# Mutating a minibinder against a MarR family regulator

The surface covered by the binder was almost entirely helical. It combined hydrophobic side chains from both ends of the target chain with a scattering of charged groups. The target was a MarR family transcriptional regulator from Eubacteriales, and the binder a 68-residue, three-helix miniprotein. All structures and binding effects here were computed, so however plausible, they remain unmeasured predictions.

Target sequence: MAKKIFENRLTIDFMHSAAKAKKTYERIFHDIAKAEKLTQNEVDVLLCLWNNPGYDTASDIVNYRMISKSHVCKAVDSLTERGYLSGRQEAADRRKVHLKIEPPAEKVVRRLAVVQMQFISGLFDGVTEEEQALFEKILDKMGENMEGVYKKWCSN

Starting binder: SSERFREALLSILRELRRDGMSKEEIHELMEDFFDFFAFFNPHLRDIRIRARARRGFMGIVDDFLASQ

Predicted starting complex, target first:
């Protein structure tokens, strides 16, 4: 079997599996989102804020989740209207609004976070700590290569 | 290296087209793959680095698909 052909097919199979896992991830929230009348974008905003205390602006959420700015703004407006989020403008830059999850949303967000953690834990079932550490190092090197593509593409 | 990564990605994209995947299917696959990959990637937890990496990755994808 040709090594070159085998390498591409293995990578393609991995990409399909990863994409399927991402779609499964979006579906694990379905029952909670339906019951609580939340869109997937609203779920993503809430989980982003819950899991990442230092990334609390709309710009941070756009960059972190790769959701369009208009979708993030719409989700934030909807969540704010429900009393699930509040915003505080930064005195030095009034374009920056720091978002906070309010008490009425905390129970729902905790349920979403539990489902998210169970999904992640299941993906790593049977994976040793040493294997996970190696996987993270490999992913880090791949991320550096992806960032390097951007630098070459934008810096010519 | 980033050049080797770009060449490998283009090789994969060509193979996906030969497999009969539509442009729309390839675009969705690559977006879903990047989002999953970035979720677990320690280097890409920094939002500025992630945004640059995504632009680099999807830029190659978008340019390839536009040329088809």
């Amino acid at each position: 079997m040709a090594k070159k052909i085998f390498e591409n097919r293995l990578t393609i199979d991995f990409m399909h599996s990863a994409a399927k896992a991402k779609k499964t991830y979006e579906r694990i929230f379905h029952d909670i989102a339906k019951a609580e009348k939340l869109t997937q974008n609203e779920v993503d905003v809430l989980l982003c804020l819950w899991n990442n205390p230092g990334y609390d602006t709309a710009s941070d959420i756009v960059n972190y989740r790769m959701i369009s700015k208009s979708h993030v703004c719409k989700a934030v407006d909807s969540l704010t209207e429900r009393g699930y989020l509040s915003g505080r403008q930064e005195a030095a830059d009034r374009r920056k609004v720091h978002l906070k999850i309010e008490p009425p949303a905390e129970k729902v967000v905790r349920r979403l976070a539990v489902v998210q953690m169970q999904f992640i834990s299941g993906l790593f079932d049977g994976v040793t700590e040493e294997e996970q550490a190696l996987f993270e190092k490999i992913l880090d090197k791949m991320g550096e290569n992806m960032e390097g593509v951007y630098k070459k593409w934008c810096s010519n | 290296s980033s050049e080797r990564f770009r060449e490998a990605l283009l090789s994969i994209l060509r193979e996906l087209r030969r497999d009969g995947m539509s442009k729309e299917e390839i675009h969705e696959l690559m977006e879903d793959f990047f989002d999953f990959f970035a979720f677990f990637n320690p280097h890409l937890r920094d939002i500025r680095i992630r945004a640059r990496a995504r632009r680099g990755f999807m830029g190659i994808v978008d340019d390839f698909l536009a040329s088809q």

A script chose the mutations. Each variant was built on and compared with the reference, meaning the best design up to that point.

## 1. Arg6 to Thr, Phe33 to Asp

Binder Arg6, in helix 1, lay against target Trp153, while Phe33, in helix 2, rested on target Phe14, Met15 and Ala18. Mutating them to Thr and Asp probably impaired binding severely, by the prediction.

No reliable complex emerged. Forcing a carboxylate into a hydrophobic patch was a plausible cause, although the shorter side chain at position 6 may have contributed.

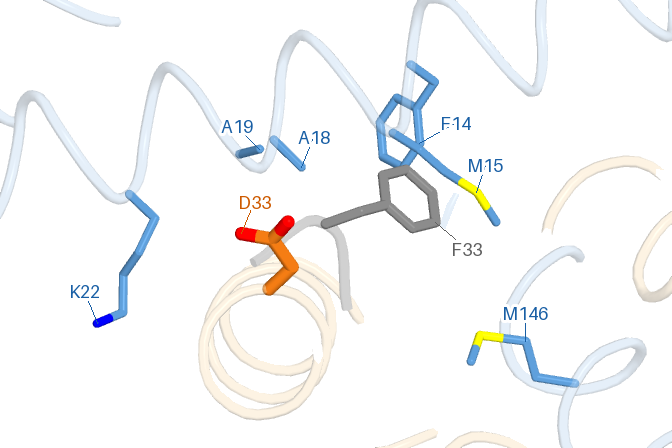
Phe33 to Asp near target Phe14, Met15 and Ala18, with the old side chain gray, the new one orange and target residues blue. Throughout, dashed lines are the polar contacts of just the one model drawn; a bond that most other predictions lack is treated as absent in the text.

## 2. Phe5 to Tyr, Arg54 to Gly

Binder Phe5 touched target Asn145 and Met146, and Arg54, in helix 3, touched target Met66. In terms of predicted binding, the pair was neither a gain nor a loss.

Tyr5 kept the old ring's partners and added target Val149. Gly54 made no lasting contact, but binder Phe34 now reached Met66, perhaps compensating.

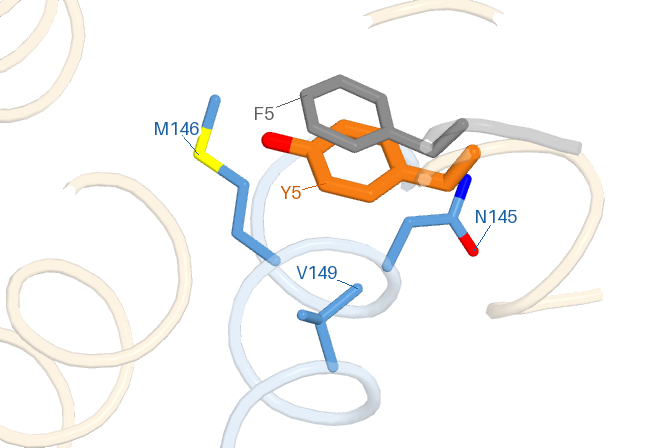
Phe5 to Tyr beside target Asn145, Met146 and Val149.

## 3. Phe33 to Met, Phe36 to Trp

Both rings projected from binder helix 2, Phe33 onto target Phe14, Met15 and Ala18, and Phe36 onto target Ala18, Ala21 and Leu123. In the presence of Met33 and Trp36, modelled binding appeared greatly diminished.

The binder could not be placed with confidence. Since both replacements were hydrophobic, shape presumably mattered: Met lacks a flat ring, and Trp may have been too bulky.

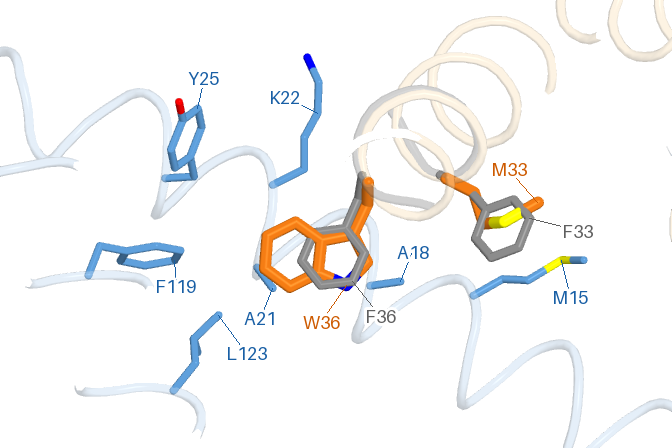
Phe33 to Met and Phe36 to Trp near target Met15, Ala18, Ala21 and Leu123.

## 4. His43 to Arg, Ile47 to Pro

Binder His43, in the loop after helix 2, touched target Asp140, Gly143 and Glu144 and hydrogen-bonded to Glu147. Ile47, at the start of helix 3, met target Tyr55, Asn63 and Tyr64. After both mutations, the predicted affinity was higher, and this variant became the reference.

Arg43 formed salt bridges with Asp140 and Glu144, while Pro47 kept the isoleucine's partners and added target Asp60. A positive charge suits an acidic patch, and proline often fits the first turn of a helix, so either could have helped.

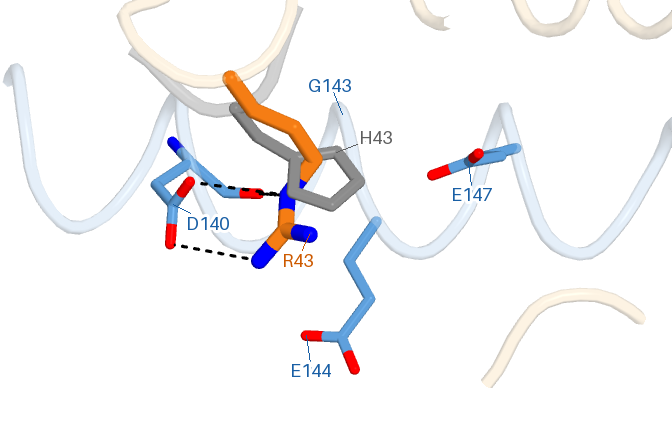
His43 to Arg among target Asp140, Gly143, Glu144 and Glu147.

## 5. Asp32 to His, Asn41 to Asp

Binder Asp32, in helix 2, formed salt bridges with target Lys22 and Lys23. Asn41, in the following loop, hydrogen-bonded to the backbone of target Leu139. With His32 and Asp41, the design was predicted to be a far poorer binder than the reference.

No dependable binding arrangement was found. His32 removed a charge that complemented the lysines, and Asp41 gave up a hydrogen-bond donor while putting negative charge near target Asp140. Either might have been responsible.

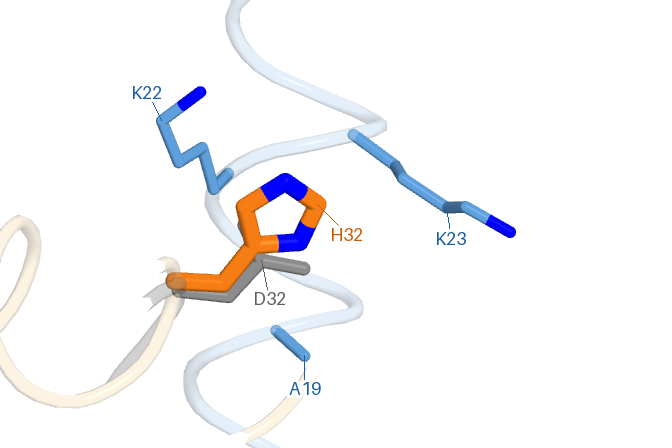
Asp32 to His beside target Ala19, Lys22 and Lys23.

## 6. Asn41 to Ser, Ile49 to Arg

Binder Asn41 still held its hydrogen bond to target Leu139, whereas Ile49, in helix 3, only grazed target Glu147. With Ser41 and Arg49 in place, binding was predicted to be enhanced, and both were carried forward.

Ser41 preserved the hydrogen bond, and Arg49 formed a salt bridge with Glu147, as did binder Arg43. Better charge pairing was a likely explanation, though the serine's share could not be separated.

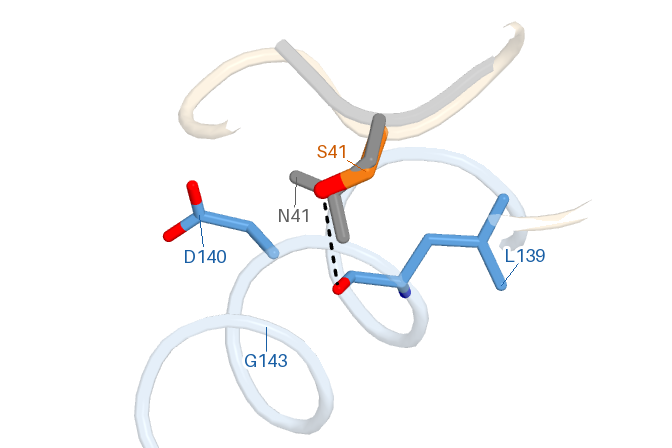
Asn41 to Ser near target Leu139, Asp140 and Gly143.

## 7. Phe36 to Leu, Phe40 to Tyr

In binder helix 2, Phe36 contacted target Phe14, Ala18 and Ala21, and Phe40 nestled against target Leu123, Phe124 and Phe135. The computation indicated that Leu36 and Tyr40 together probably impaired binding heavily.

Leu36 retained only Ala18 and Tyr40 only Phe124, while binder Phe33 slipped off Ala18. A smaller side chain and an added hydroxyl could each have spoiled a close hydrophobic fit.

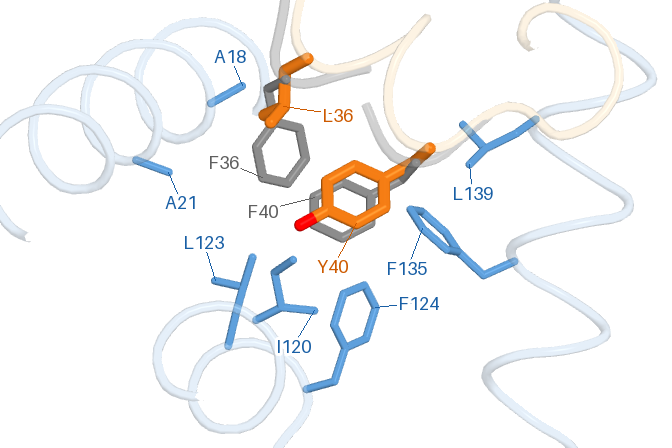
Phe36 to Leu and Phe40 to Tyr near target Ala18, Ala21, Leu123, Phe124 and Phe135.

## 8. Phe36 to Tyr, Arg48 to Gln

Binder Phe36 sat on target Phe14, Ala18 and Ala21, and Arg48, in helix 3, formed a salt bridge with target Asp60. In terms of predicted binding, Tyr36 with Gln48 was a large step backward.

Tyr36 traded Phe14 for target Leu123, and Gln48 lost the bridge. Trp, Leu and Tyr at position 36 had each accompanied a large drop, suggesting a site fitted to Phe, although none was tested alone.

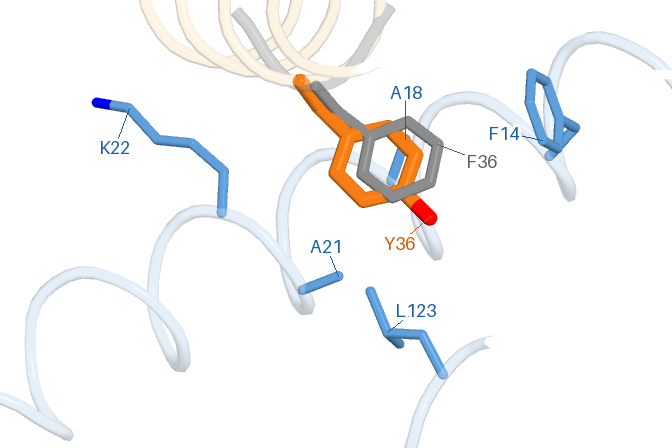
Phe36 to Tyr among target Phe14, Ala18, Ala21 and Leu123.

## 9. Arg43 to His, Gly56 to Ala

Binder Arg43 bridged to target Asp140, Glu144 and Glu147. Gly56, in helix 3, lay just within reach of target Met146, Val149, Tyr150 and Cys154. In the presence of His43 and Ala56, modelled binding appeared unaffected.

His43 lost the salt bridges but hydrogen-bonded to Glu147, and Ala56 settled against Val149 and Tyr150. Either the charge at position 43 mattered little in this background, or the new methyl group offset its loss.

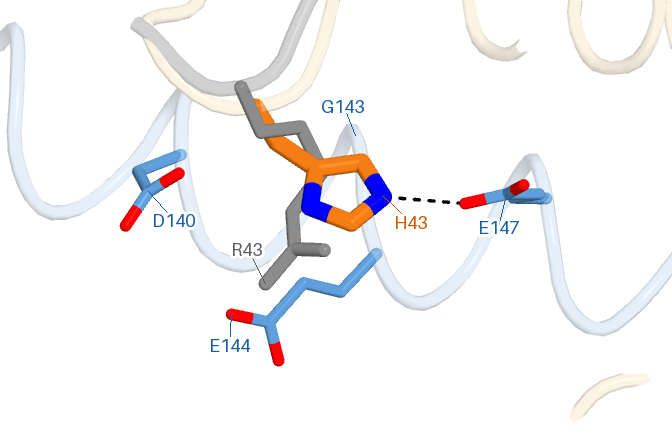
Arg43 to His among target Asp140, Gly143, Glu144 and Glu147.

## 10. Pro47 to Arg, Ile60 to Met

In binder helix 3, Pro47 touched target Tyr55, Asp60, Asn63 and Tyr64, and Ile60 touched target Val149. After mutation to Arg and Met, the computed affinity was lower.

Met60 kept its partner, but Arg47 contacted only target Val62 and Asn63, and binder Ser41 lost its hold on target Leu139. Leaving the tyrosines seemed the likelier cost, hinting that a compact nonpolar residue suited position 47.

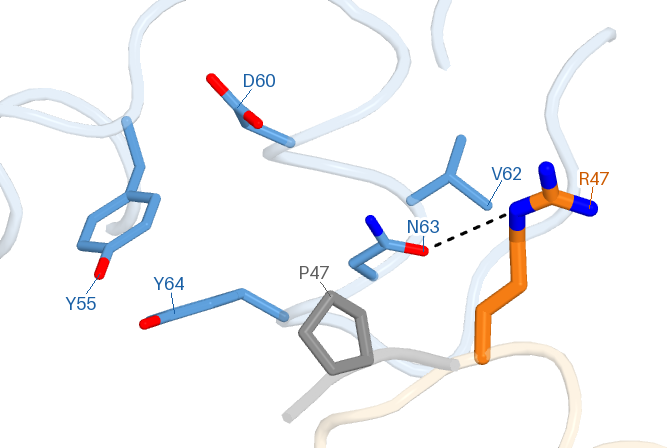
Pro47 to Arg near target Tyr55, Asp60, Asn63 and Tyr64.

## 11. Ser1 to Gly, Arg4 to Glu

The backbone of binder Ser1 hydrogen-bonded to target Asn145, while Arg4, in helix 1, had no persistent partner on the target. With Gly1 and Glu4, the design was predicted to be on par with the reference.

Gly1 only brushed Asn145, and Glu4 stayed clear of the target. Both positions were presumably too peripheral to matter much.

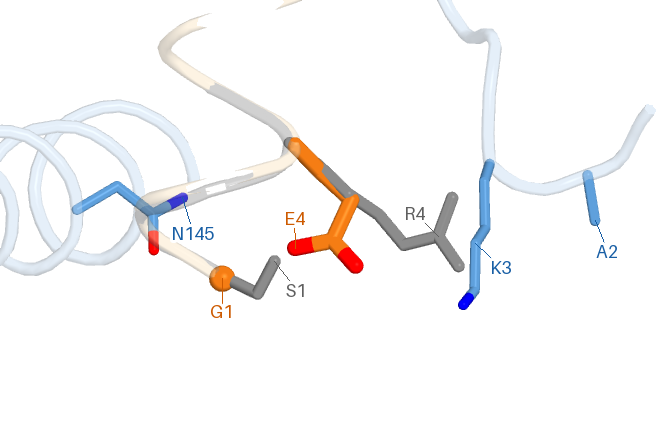
Ser1 to Gly and Arg4 to Glu with target Ala2, Lys3 and Asn145.

## 12. Leu29 to Ser, Gly56 to Ile

Binder Leu29, in helix 2, leaned on target His16, and Gly56 skimmed the target around Val149 and Tyr150. With Ser29 and Ile56 applied, expected binding was sharply reduced.

Ser29 scarcely reached His16. Ile56 contacted Val149 and Tyr150, but binder Phe5 lost target Asn145 and Phe34 lost target Met146. Ile may have wedged the surfaces apart where Ala had fitted, or removing Leu29 may have weakened the packing.

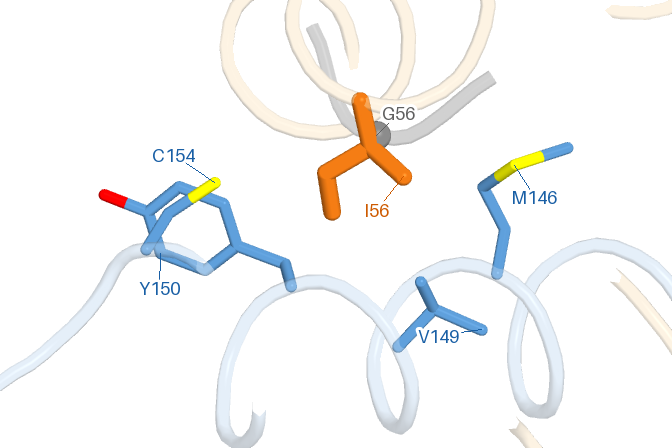
Gly56 to Ile facing target Met146, Val149, Tyr150 and Cys154.

## 13. Ser2 to Asp, Asp19 to Gln

At opposite ends of binder helix 1, Ser2 touched target Gly148 and Val149, and Asp19 formed a salt bridge with target Arg9. Judging by the prediction, Asp2 and Gln19 probably impaired binding.

Asp2 kept only Gly148, and neutral Gln19 lost the bridge. Binder Glu15 also let go of target Asn8 and Arg9, and binder Arg6 left target Trp153, suggesting that the whole helix had loosened.

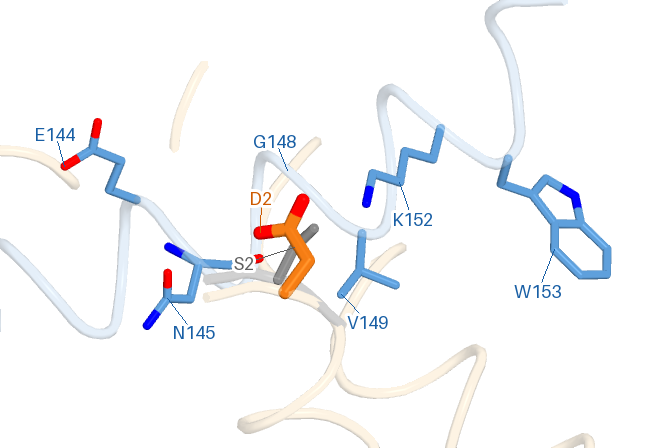
Ser2 to Asp near target Glu144, Gly148, Val149 and Lys152.

## 14. Arg54 to Tyr, Phe57 to Met

In binder helix 3, Arg54 rested on target Met66 and Phe57 on target Met146. In terms of computed binding, Tyr54 with Met57 was level with the reference.

Each replacement kept its methionine partner. Flexible methionines can adapt to different neighbors, which may explain the tolerance.

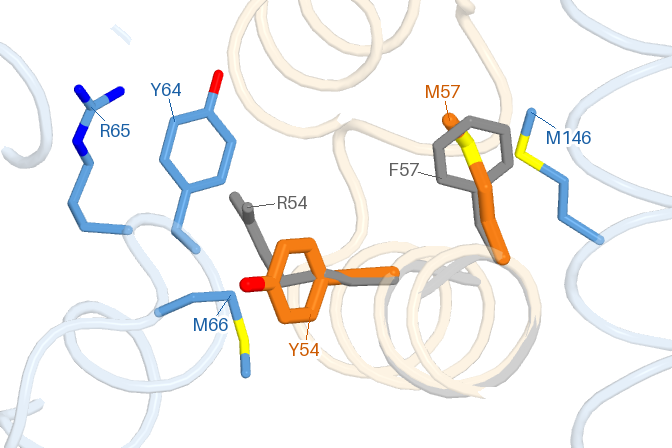
Arg54 to Tyr and Phe57 to Met near target Met66 and Met146.

## 15. Met30 to Leu, Ala53 to Gly

Binder Met30, in helix 2, contacted target Met15, and Ala53, in helix 3, contacted target Met146. In the presence of Leu30 and Gly53, predicted binding appeared essentially unchanged.

Leu30 supplied a similar hydrophobic contact, while Gly53 all but lost Met146. The missing methyl group may have mattered little because other binder residues also covered that methionine.

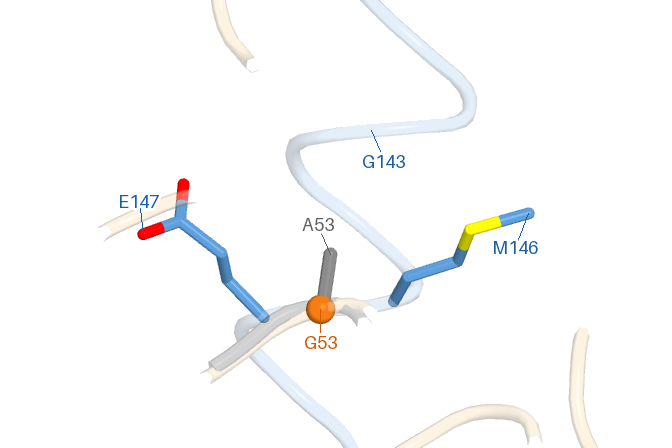
Ala53 to Gly beside target Gly143, Met146 and Glu147.

## 16. Asp19 to Glu, Phe37 to Ile

Binder Asp19 paired with target Arg9, and Phe37, in helix 2, spread over target Leu139, Met142, Gly143 and Met146. After mutation to Glu and Ile, the predicted affinity was higher, and both were retained.

Glu19 preserved the salt bridge. Ile37 touched only Leu139 and Met142, but binder Phe36 gained target Phe135, Phe40 gained Leu139, and Ser41 shifted its hydrogen bond to target Asp140. The smaller side chain may have let its neighbors seat better, although Glu19's longer reach could also have helped.

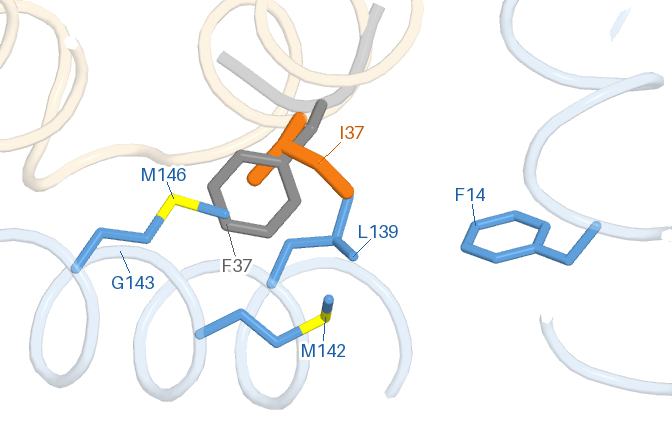
Phe37 to Ile among target Leu139, Met142, Gly143 and Met146.

## The resulting design

Variant 16 was the best overall, with a confidently modelled interface and far better predicted binding than the start. It carried Glu19, Ile37, Ser41, Arg43, Pro47 and Arg49.

Final binder: SSERFREALLSILRELRREGMSKEEIHELMEDFFDFIAFFSPRLRDPRRRARARRGFMGIVDDFLASQ

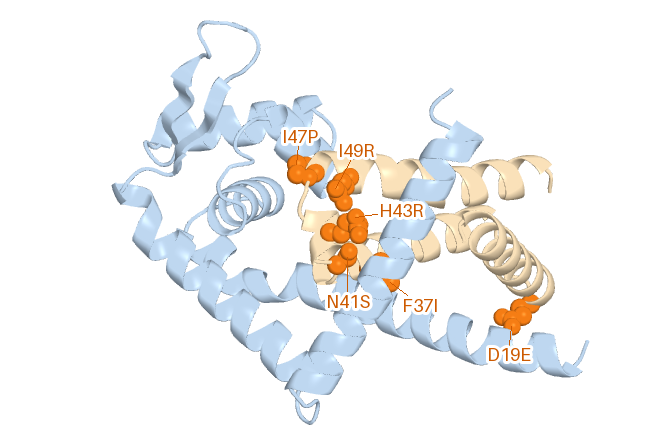
The final complex, with the target pale blue, the binder pale orange and side chains differing from the start as orange spheres.

## What the target wanted

Because mutations came in pairs, preferences at single positions remained inferences. The predictions favored a hydrophobic face on binder helix 2, with Phe at 33, 36 and 40, Leu at 29 and the smaller Ile at 37.

Around that face they favored complementary charges: an acid at binder position 19 for target Arg9, Asp32 for target Lys22 and Lys23, and Arg49 for target Glu147. Arg48, near target Asp60, also seemed worth keeping. The binder's loop and the start of helix 3 did well with Ser41, Arg or His at 43, and Pro47 against target Tyr55 and Tyr64.

Binder positions 1, 4, 5, 30, 53, 54 and 57 tolerated the substitutions tried. The predictions argued against resizing the helix 2 rings at 33, 36 and 40 or making them polar, removing the acids at 19 and 32, adding acids at 2 or 41, and placing a long charged residue at 47 or a bulky one at 56.